Interviewer: The target is gamma-glutamylcyclotransferase from Opitutae: MSNTRPKLFVYGTLRSGGEHEMARYLRANGEFVGAAELPNAALYIVGQHPGVVRSPKIRGSVKGELFELNDEAVLARLDRYEDCDLEAPKDSEYLRRQRLVRVGKSRKVRAWVYEYNRSVEGLKPLAGGVFRPLRD

The starting nanobody, with each chain numbered sequentially, is: QVQLQESGGGLVQPGGSLRLSCAASGSTSGIDYMGWYRQVPGKERELVATISDEGDTLFADSARGRFTISRGNAKNTVYLQMNNLKPEDTAVYYCWSLEFFGEITDTWGQGTQVTVSS

Structure prediction before any mutation:
Amino acid sequence: MSNTRPKLFVYGTLRSGGEHEMARYLRANGEFVGAAELPNAALYIVGQHPGVVRSPKIRGSVKGELFELNDEAVLARLDRYEDCDLEAPKDSEYLRRQRLVRVGKSRKVRAWVYEYNRSVEGLKPLAGGVFRPLRD
Amino acid sequence: QVQLQESGGGLVQPGGSLRLSCAASGSTSGIDYMGWYRQVPGKERELVATISDEGDTLFADSARGRFTISRGNAKNTVYLQMNNLKPEDTAVYYCWSLEFFGEITDTWGQGTQVTVSS
């Protein structure tokens, strides 16, 4: 019944190839499950990081990775990194939401996703729905 | 494969209300969005309202404030409550779902006529 380990879909600097301190924190405090896709979503460049938005009008998907986190404290730490305050959603640059993501051909998994919570007007889209973290 | 079955259309006087219902069946585990579009003859289908699996809503400007959308407890049923109906709301209303199995695809219902006329 209850699955006590939260799942997280990452699509940006937190992906497994990333060198950022928080990407390493994630890998140390979670288990990589596999490649995944978030449907009806697009990526935009937000400064030096990608942000994902979802809409019923978006027919693309965003490629990323699914992690199973050790516990809820990992989410709390990531919330601070993502500037996500669920008690003040209007002020948060990113908000985490539960979404269905596809793992492999047909497996659906409910996972947290940090979604960009500001206007994308004026932001550059990332074609193809893929962000690859680069070395510094 | 998803199948959609609408109900609740009909004839109503201006200012009246109607509640549309749509039930999804088949391979429903892949459904992300459900909602309603409408079509007046000679025009393109237009979005009326949508709701995501988690309850995020989107309304066309013409529907905002007059219509509400909700999803049943099992998330396979969507309802459109239409209040203060106007002659401009006369159209065929289609239930719609957006699903993600291998690729992102739409499924459409057969449509139900809504007529607002004195």
């Amino acid at each position: 019944m209850s699955n006590t380990r939260p799942k997280l879909f990452v699509y940006g600097t937190l992906r497994s190839g990333g060198e950022h301190e928080m990407a390493r924190y994630l890998r140390a405090n979670g288990e990589f499950v596999g490649a995944a896709e978030l449907p009806n979503a697009a990526l935009y460049i937000v400064g030096q990081h990608p942000g994902v938005v979802r809409s019923p009008k978006i027919r693309g998907s965003v490629k990323g990775e699914l992690f199973e986190l050790n516990d809820e404290a990992v989410l709390a730490r990531l919330d601070r990194y993502e500037d996500c305050d669920l008690e003040a959603p209007k002020d948060s640059e990113y908000l985490r939401r539960q979404r269905l993501v596809r793992v492999g051909k047909s497996r659906k998994v409910r996972a947290w996703v940090y979604e960009y919570n500001r206007s994308v007007e004026g932001l550059k889209p990332l074609a193809g729905g893929v962000f690859r973290p680069l070395r510094d | 494969q998803v199948q959609l079955q609408e109900s609740g259309g009909g004839l109503v006087q201006p200012g009246g209300s109607l509640r549309l219902s749509c039930a999804a069946s088949g391979s429903t585990s892949g459904i992300d969005y459900m909602g309603w579009y409408r079509q007046v003859p000679g025009k393109e289908r237009e979005l009326v309202a949508t709701i995501s699996d988690e309850g995020d809503t989107l309304f066309a400007d013409s529907a905002r404030g007059r219509f509400t959308i909700s999803r049943g407890n099992a998330k396979n049923t969507v309802y459109l409550q239409m209040n203060n109906l106007k002659p401009e709301d006369t159209a065929v209303y289609y239930c719609w779902s957006l699903e993600f199995f291998g690729e992102i695809t739409d499924t459409w219902g057969q449509g139900t006529q809504v007529t607002v006329s004195s």

All structures and outcomes here come from prediction rather than measurement, and real binding may differ.

The first round is L98N, in the binder's CDR3. What happens?

Designer: L98N is predicted to stabilize the complex and becomes the incumbent, the design that further mutations build on. Leucine rests against target N40, P56 and R59, while asparagine only grazes N40 and R59. Less contact does not explain the gain, though a polar amide may suit these polar neighbours better.

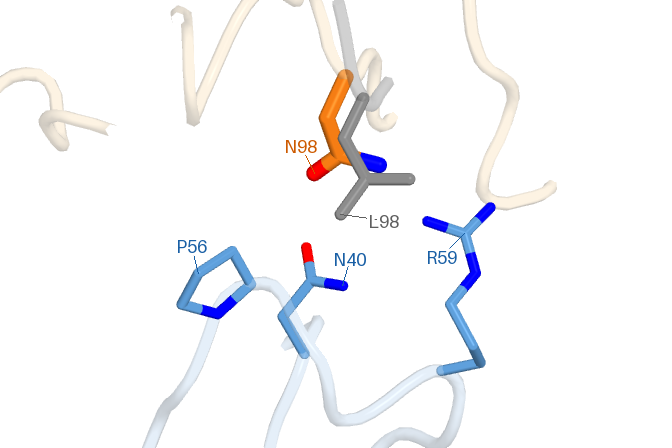
L98N beside target N40, P56 and R59, with the old side chain gray, the new one orange and target residues blue. Here and below, any dashes link polar atoms that lie close in one sampled model; the description keeps to bonds found in a majority of the models.

Interviewer: What about I104V, in the same loop?

Designer: Predicted stability is about the same, so the incumbent keeps isoleucine. That residue lies against target P39 and R59. Valine, one carbon smaller, keeps both contacts and also meets N40, which suggests the extra carbon matters little.

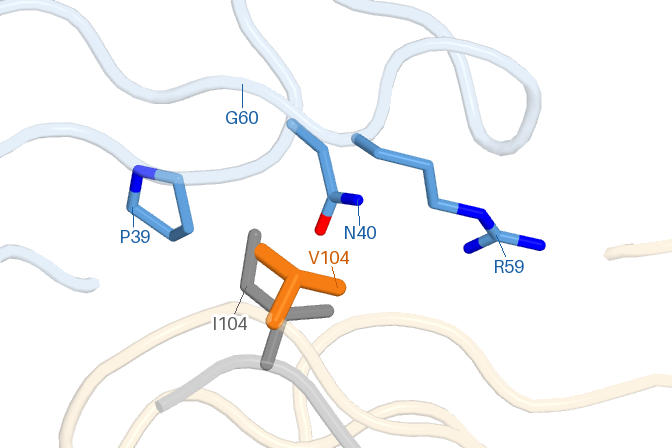
I104V with target P39, N40, R59 and G60.

Interviewer: How does D32S/F100V/D106F fare, across CDR1 and CDR3?

Designer: It is predicted to destabilize the complex greatly. In the incumbent, D32 and D106 form salt bridges with target R54 and R59 respectively, and F100 sits against target P39 and R102. The variant has no reliable placement. Removing two negative charges opposite arginines is a plausible cause, but the three effects cannot be separated.

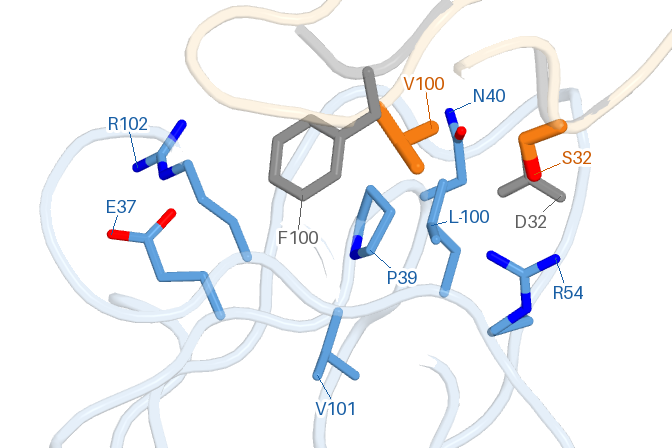
F100V and D32S laid onto the earlier pose, near target P39, N40, R54 and R102.

Interviewer: And F100V/F101L/I104Y, all within CDR3?

Designer: The prediction is that they destabilize the complex. Binder V100 touches target P39, L100, R102 and K108 but loses the backbone hydrogen bond to K108. Binder position 101 trades packing on target K108 for a backbone hydrogen bond to R102. Binder Y104 leaves target P39 and hydrogen bonds to the backbone of G60 and S61. These new bonds may not repay the loss of two phenyl rings.

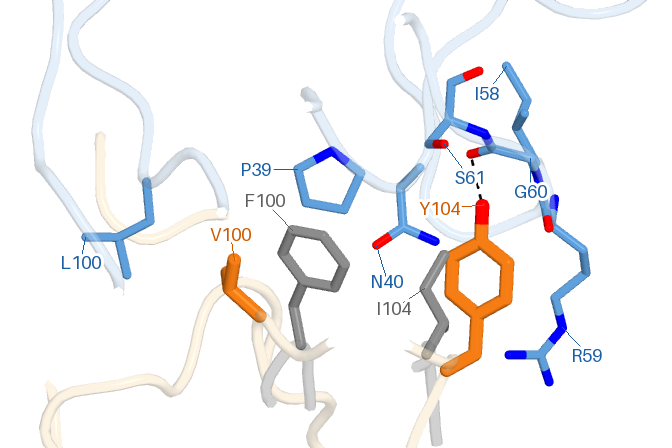
F100V and I104Y among target P39, N40, R59, G60, S61 and L100.

Interviewer: What comes of Y33V/T50M/D56F, in CDR1 and CDR2?

Designer: Severe destabilization is predicted, and the binder's position becomes uncertain. Binder Y33 normally spreads over target N40, R54, S55 and P56, binder T50 meets target P56, and binder D56 pairs with target R97 and R99. Shape and charge change together, so either could be responsible.

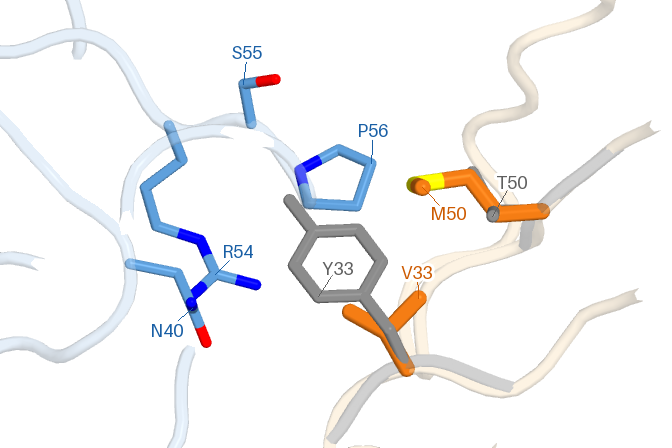
Y33V and T50M placed on the earlier pose, with target N40, R54, S55 and P56.

Interviewer: What does F100L do alone in CDR3?

Designer: It is predicted to destabilize the complex. Leucine retains the contact with target P39 and the backbone hydrogen bond to K108, but no longer lies against R102. A flat ring can rest along an arginine side chain, so hydrophobicity alone seems insufficient here.

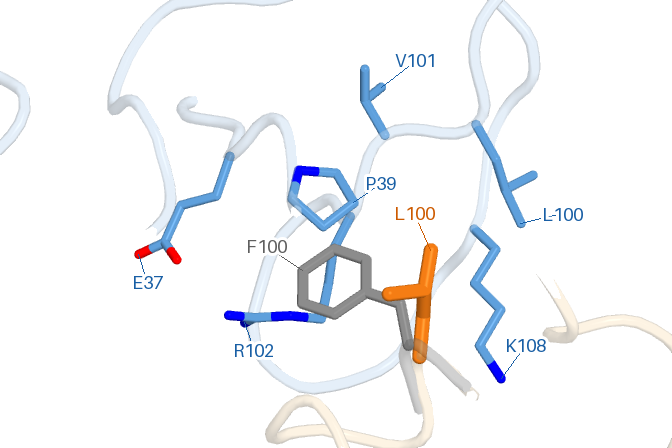
F100L with target P39, L100, V101, R102 and K108.

Interviewer: And Y33N by itself, in CDR1?

Designer: That mutation is predicted to destabilize the complex sharply. The binder adopts a different pose, with N33 against target L126 and A127 and hydrogen bonded to the A127 backbone. Asparagine probably cannot replace the broad surface that tyrosine lays over target N40 and R54 through P56.

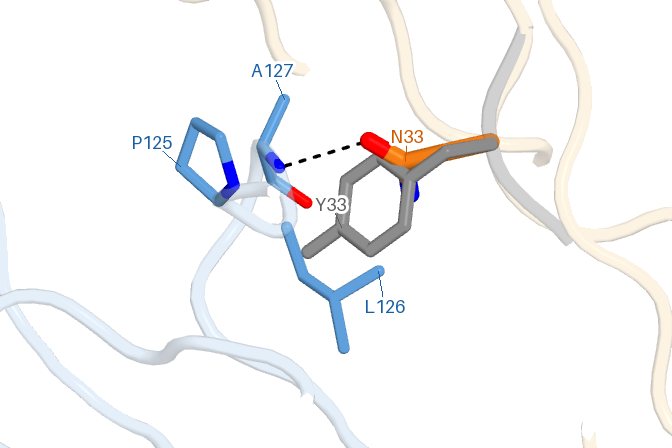
Y33N near target P125, L126 and A127, with the old binder laid onto the new pose.

Interviewer: Suppose the round is Y33W/D56Q/L58Q.

Designer: The complex is predicted to be strongly destabilized. Of tyrosine's four target partners, tryptophan keeps only P56. In CDR2, Q56 offers a hydrogen bond to target R99 in place of salt bridges to R97 and R99, and binder Q58 keeps target P56 but loses K57. Binder F100 gains contact with target V101, apparently too little to compensate.

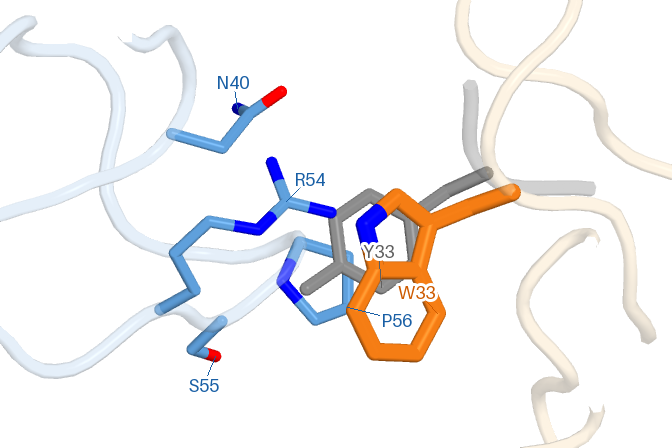
Y33W beside target N40, R54, S55 and P56.

Interviewer: How about D32N/S52T/D106E, one mutation in each CDR?

Designer: Together they are predicted to destabilize the complex greatly. Binder N32 hydrogen bonds to target N40 and R54, giving up the salt bridge. Binder T52 brushes target R54, as serine does, but no longer R99, and binder E106 still pairs with target R59. The pose shifts, separating binder D53 from target R110 and binder E54 from target Q98. Even conservative mutations can rearrange a modelled interface.

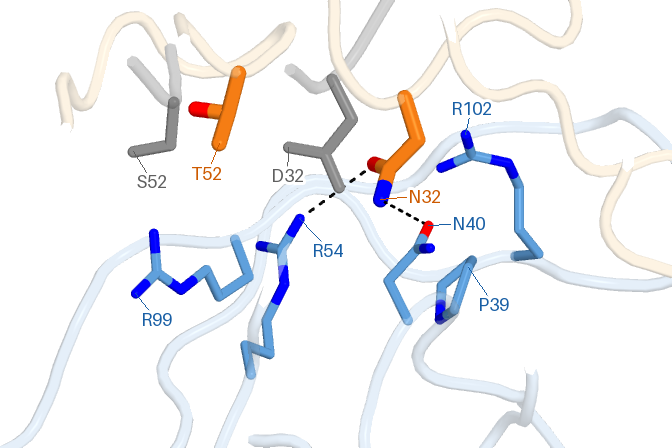
D32N and S52T with target N40, R54 and R99.

Interviewer: What is the effect of D56G, in CDR2?

Designer: On its own it is predicted to destabilize the complex severely. Aspartate bridges to target R97 and R99, whereas glycine makes no lasting contact. Lost charge pairing is the likely reason, although glycine may also loosen the loop.

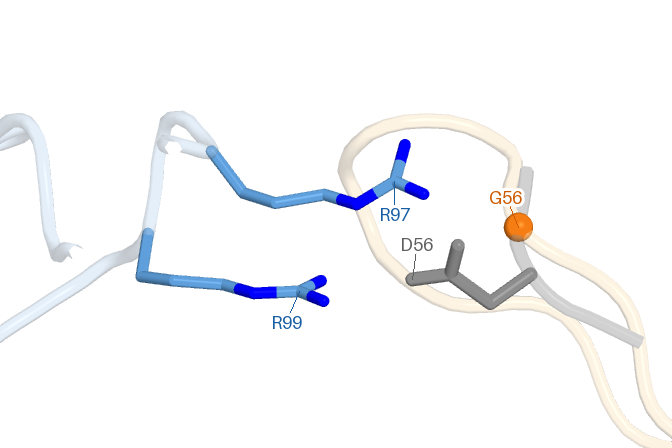
D56G with target R97 and R99.

Interviewer: And G102D, in CDR3?

Designer: It is predicted to leave stability essentially unchanged and is not kept. Either residue makes a backbone hydrogen bond to target R102, which needs no particular side chain. New contacts appear elsewhere, including a salt bridge from binder E54 to target R110, without a net benefit.

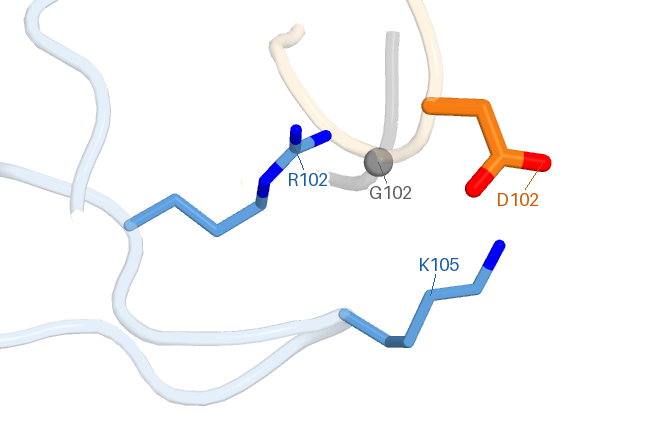
G102D near target R102 and K105.

Interviewer: What happens with G102K/E103D/I104T, along that same stretch?

Designer: This set is predicted to stabilize the complex and joins L98N in the incumbent. Binder E103 only skims target R102, but the shorter D103 forms a salt bridge with it, hydrogen bonds to S61 and rests on G60. Binder K102 and T104 make fainter contact than their predecessors.

Elsewhere, binder S29, D32 and E54 gain bonds to target K108, N40 and R54 respectively, while binder D53 and E54 let go of target R110 and Q98. The aspartate is a tempting explanation, but no variant isolates it.

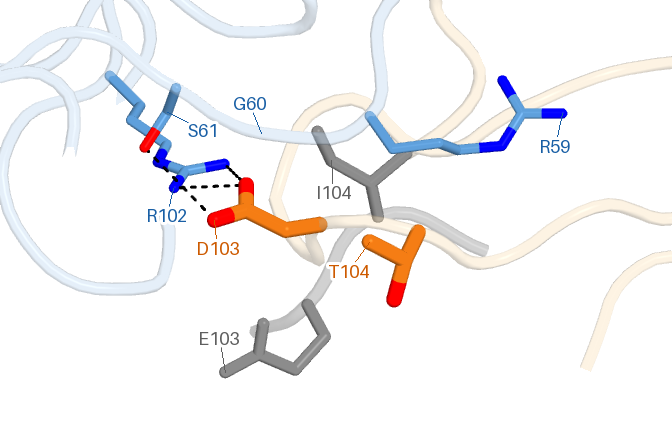
E103D and I104T with target R59, G60, S61 and R102, the old binder laid onto the new pose.

Interviewer: From that design, what does D32Y do in CDR1?

Designer: It is predicted to destabilize the complex greatly, leaving no dependable pose. The binder's aspartate hydrogen bonds to target N40 and pairs with R54. Tyrosine removes the charge and adds bulk, and either may spoil that polar fit.

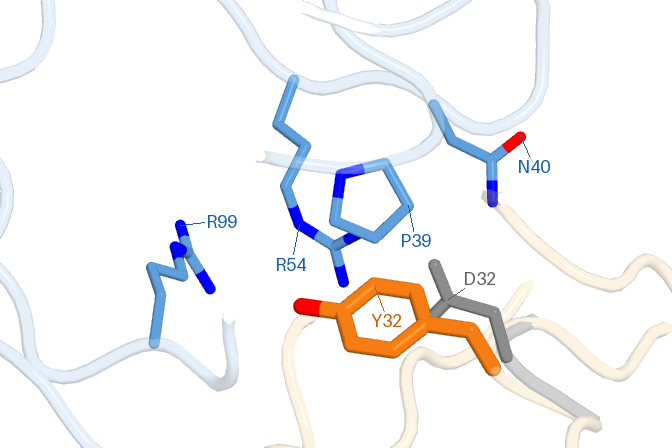
D32Y set on the earlier pose, with target P39, N40, R54 and R99.

Interviewer: And D32L/Y33F/F101H?

Designer: Strong destabilization is predicted, with no clear docking arrangement. Leucine cannot make the polar bonds of binder D32, and phenylalanine keeps the ring of binder Y33 without its hydroxyl. In CDR3, histidine replaces a ring lying against target R102 and K105 through K108. Amid these changes, the hydroxyl's importance stays unknown.

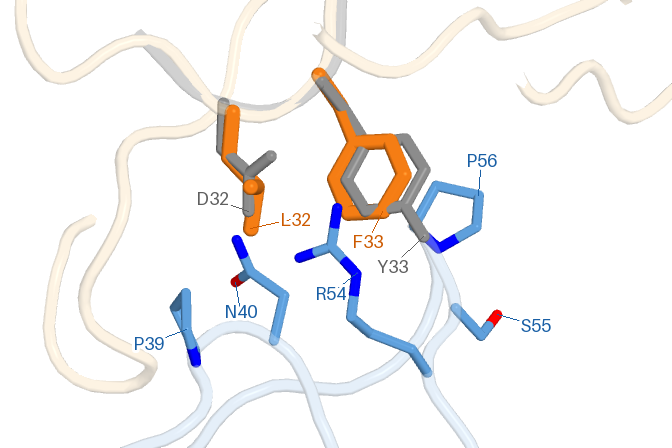
Y33F and D32L overlaid on the earlier pose, near target N40, R54, S55 and P56.

Interviewer: Where does D32V/Y33K/K102I lead?

Designer: To a large predicted destabilization, and the binder cannot be placed with confidence. Binder K102 hardly meets target R102, so suspicion falls more on the CDR1 pair, which removes an acid and adds a positive charge near target R54.

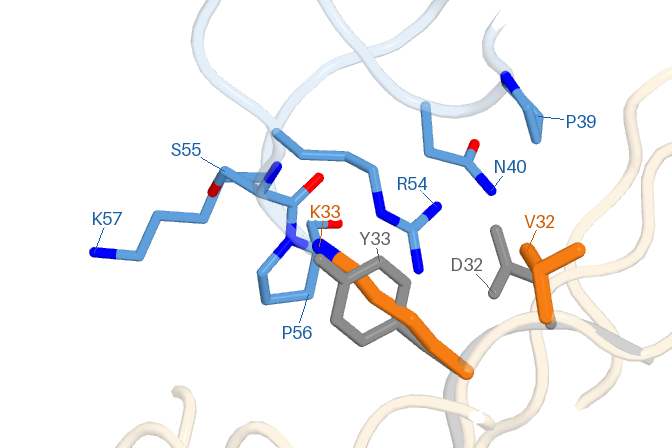
Y33K and D32V on the earlier pose, with target N40, R54, S55 and P56.

Interviewer: What about S52R/F101T/D103T, in CDR2 and CDR3?

Designer: These mutations are predicted to destabilize the complex heavily, and no trustworthy pose emerges. Binder S52 sits at the edge of target R54, where an arginine could be repelled. The threonines remove binder F101's broad packing surface and binder D103's charge opposite target R102. Any of these could contribute.

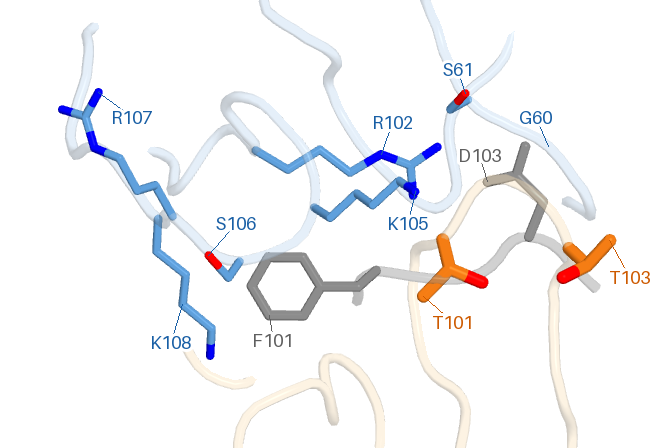
F101T and D103T laid onto the earlier pose, near target G60, S61, R102 and K105 through K108.

Interviewer: How does D56R/L58N/D106N turn out?

Designer: The prediction is a greatly destabilized complex with no settled geometry. The binder gives up the acids that pair with target R99 and R59, reversing one charge, and loses the leucine against target P56 and K57. A more positive binder probably suits this basic surface poorly.

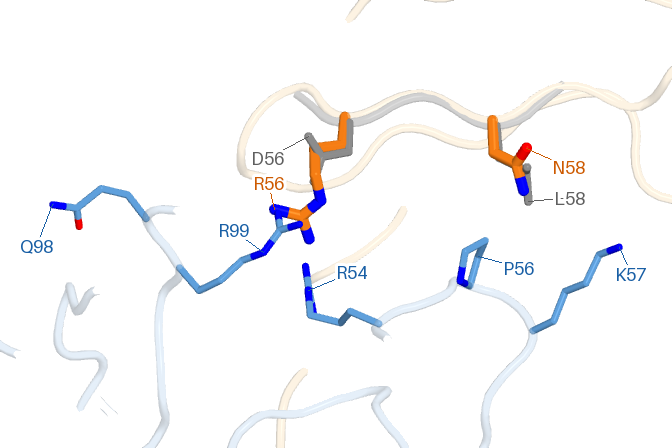
D56R and L58N placed on the earlier pose, with target R54, P56, K57 and R99.

Interviewer: And T50N, in CDR2?

Designer: T50N is predicted to destabilize the complex severely. Threonine sits against target P56, and asparagine lacks its branching and methyl group, which may fit the proline ring. With no reliable pose for the variant, that remains an inference.

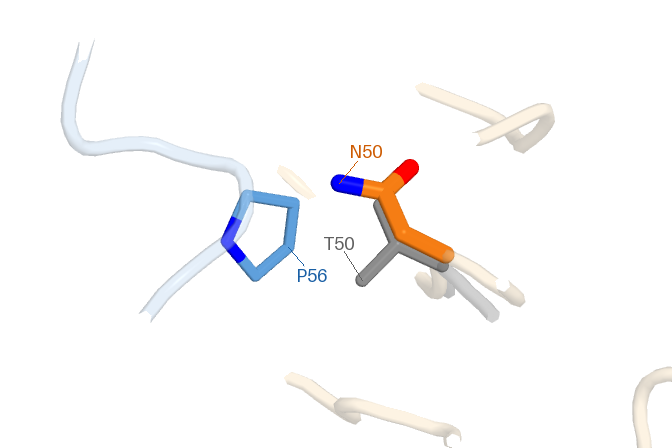
T50N beside target P56.

Interviewer: Which design is best overall?

Designer: The incumbent carrying L98N/G102K/E103D/I104T. Its complex is predicted to be far more stable than the starting one, with moderate confidence in the interface. Its sequence is: QVQLQESGGGLVQPGGSLRLSCAASGSTSGIDYMGWYRQVPGKERELVATISDEGDTLFADSARGRFTISRGNAKNTVYLQMNNLKPEDTAVYYCWSNEFFKDTTDTWGQGTQVTVSS

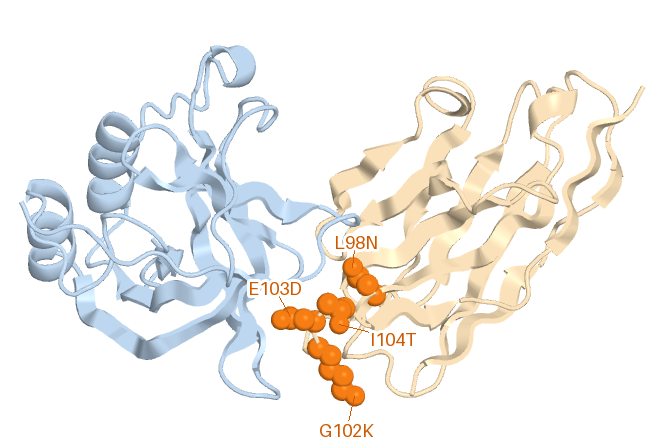
The whole final complex, with the target pale blue, the binder pale orange and side chains that differ from the start as orange spheres.

Interviewer: So what does this target want from a binder?

Designer: The predictions favor acids facing its arginines: binder D32 at target R54, binder E54 and D56 at target R99, binder D103 at target R102 and binder D106 at target R59. Single mutations support D32 and D56, while the case for the others rests on contacts or combined changes.

They also favor fitted packing, with binder Y33 and T50 around target P56 and binder F100 against target P39 and R102. Binder F101 along target K105 through K108 probably helps, though it is never changed alone. Asparagine is preferred over leucine at binder position 98, and positions 102 and 104 tolerate some variation. What the predictions disfavor is removing or reversing the paired charges, shrinking the aromatic side chains, or replacing T50 with asparagine.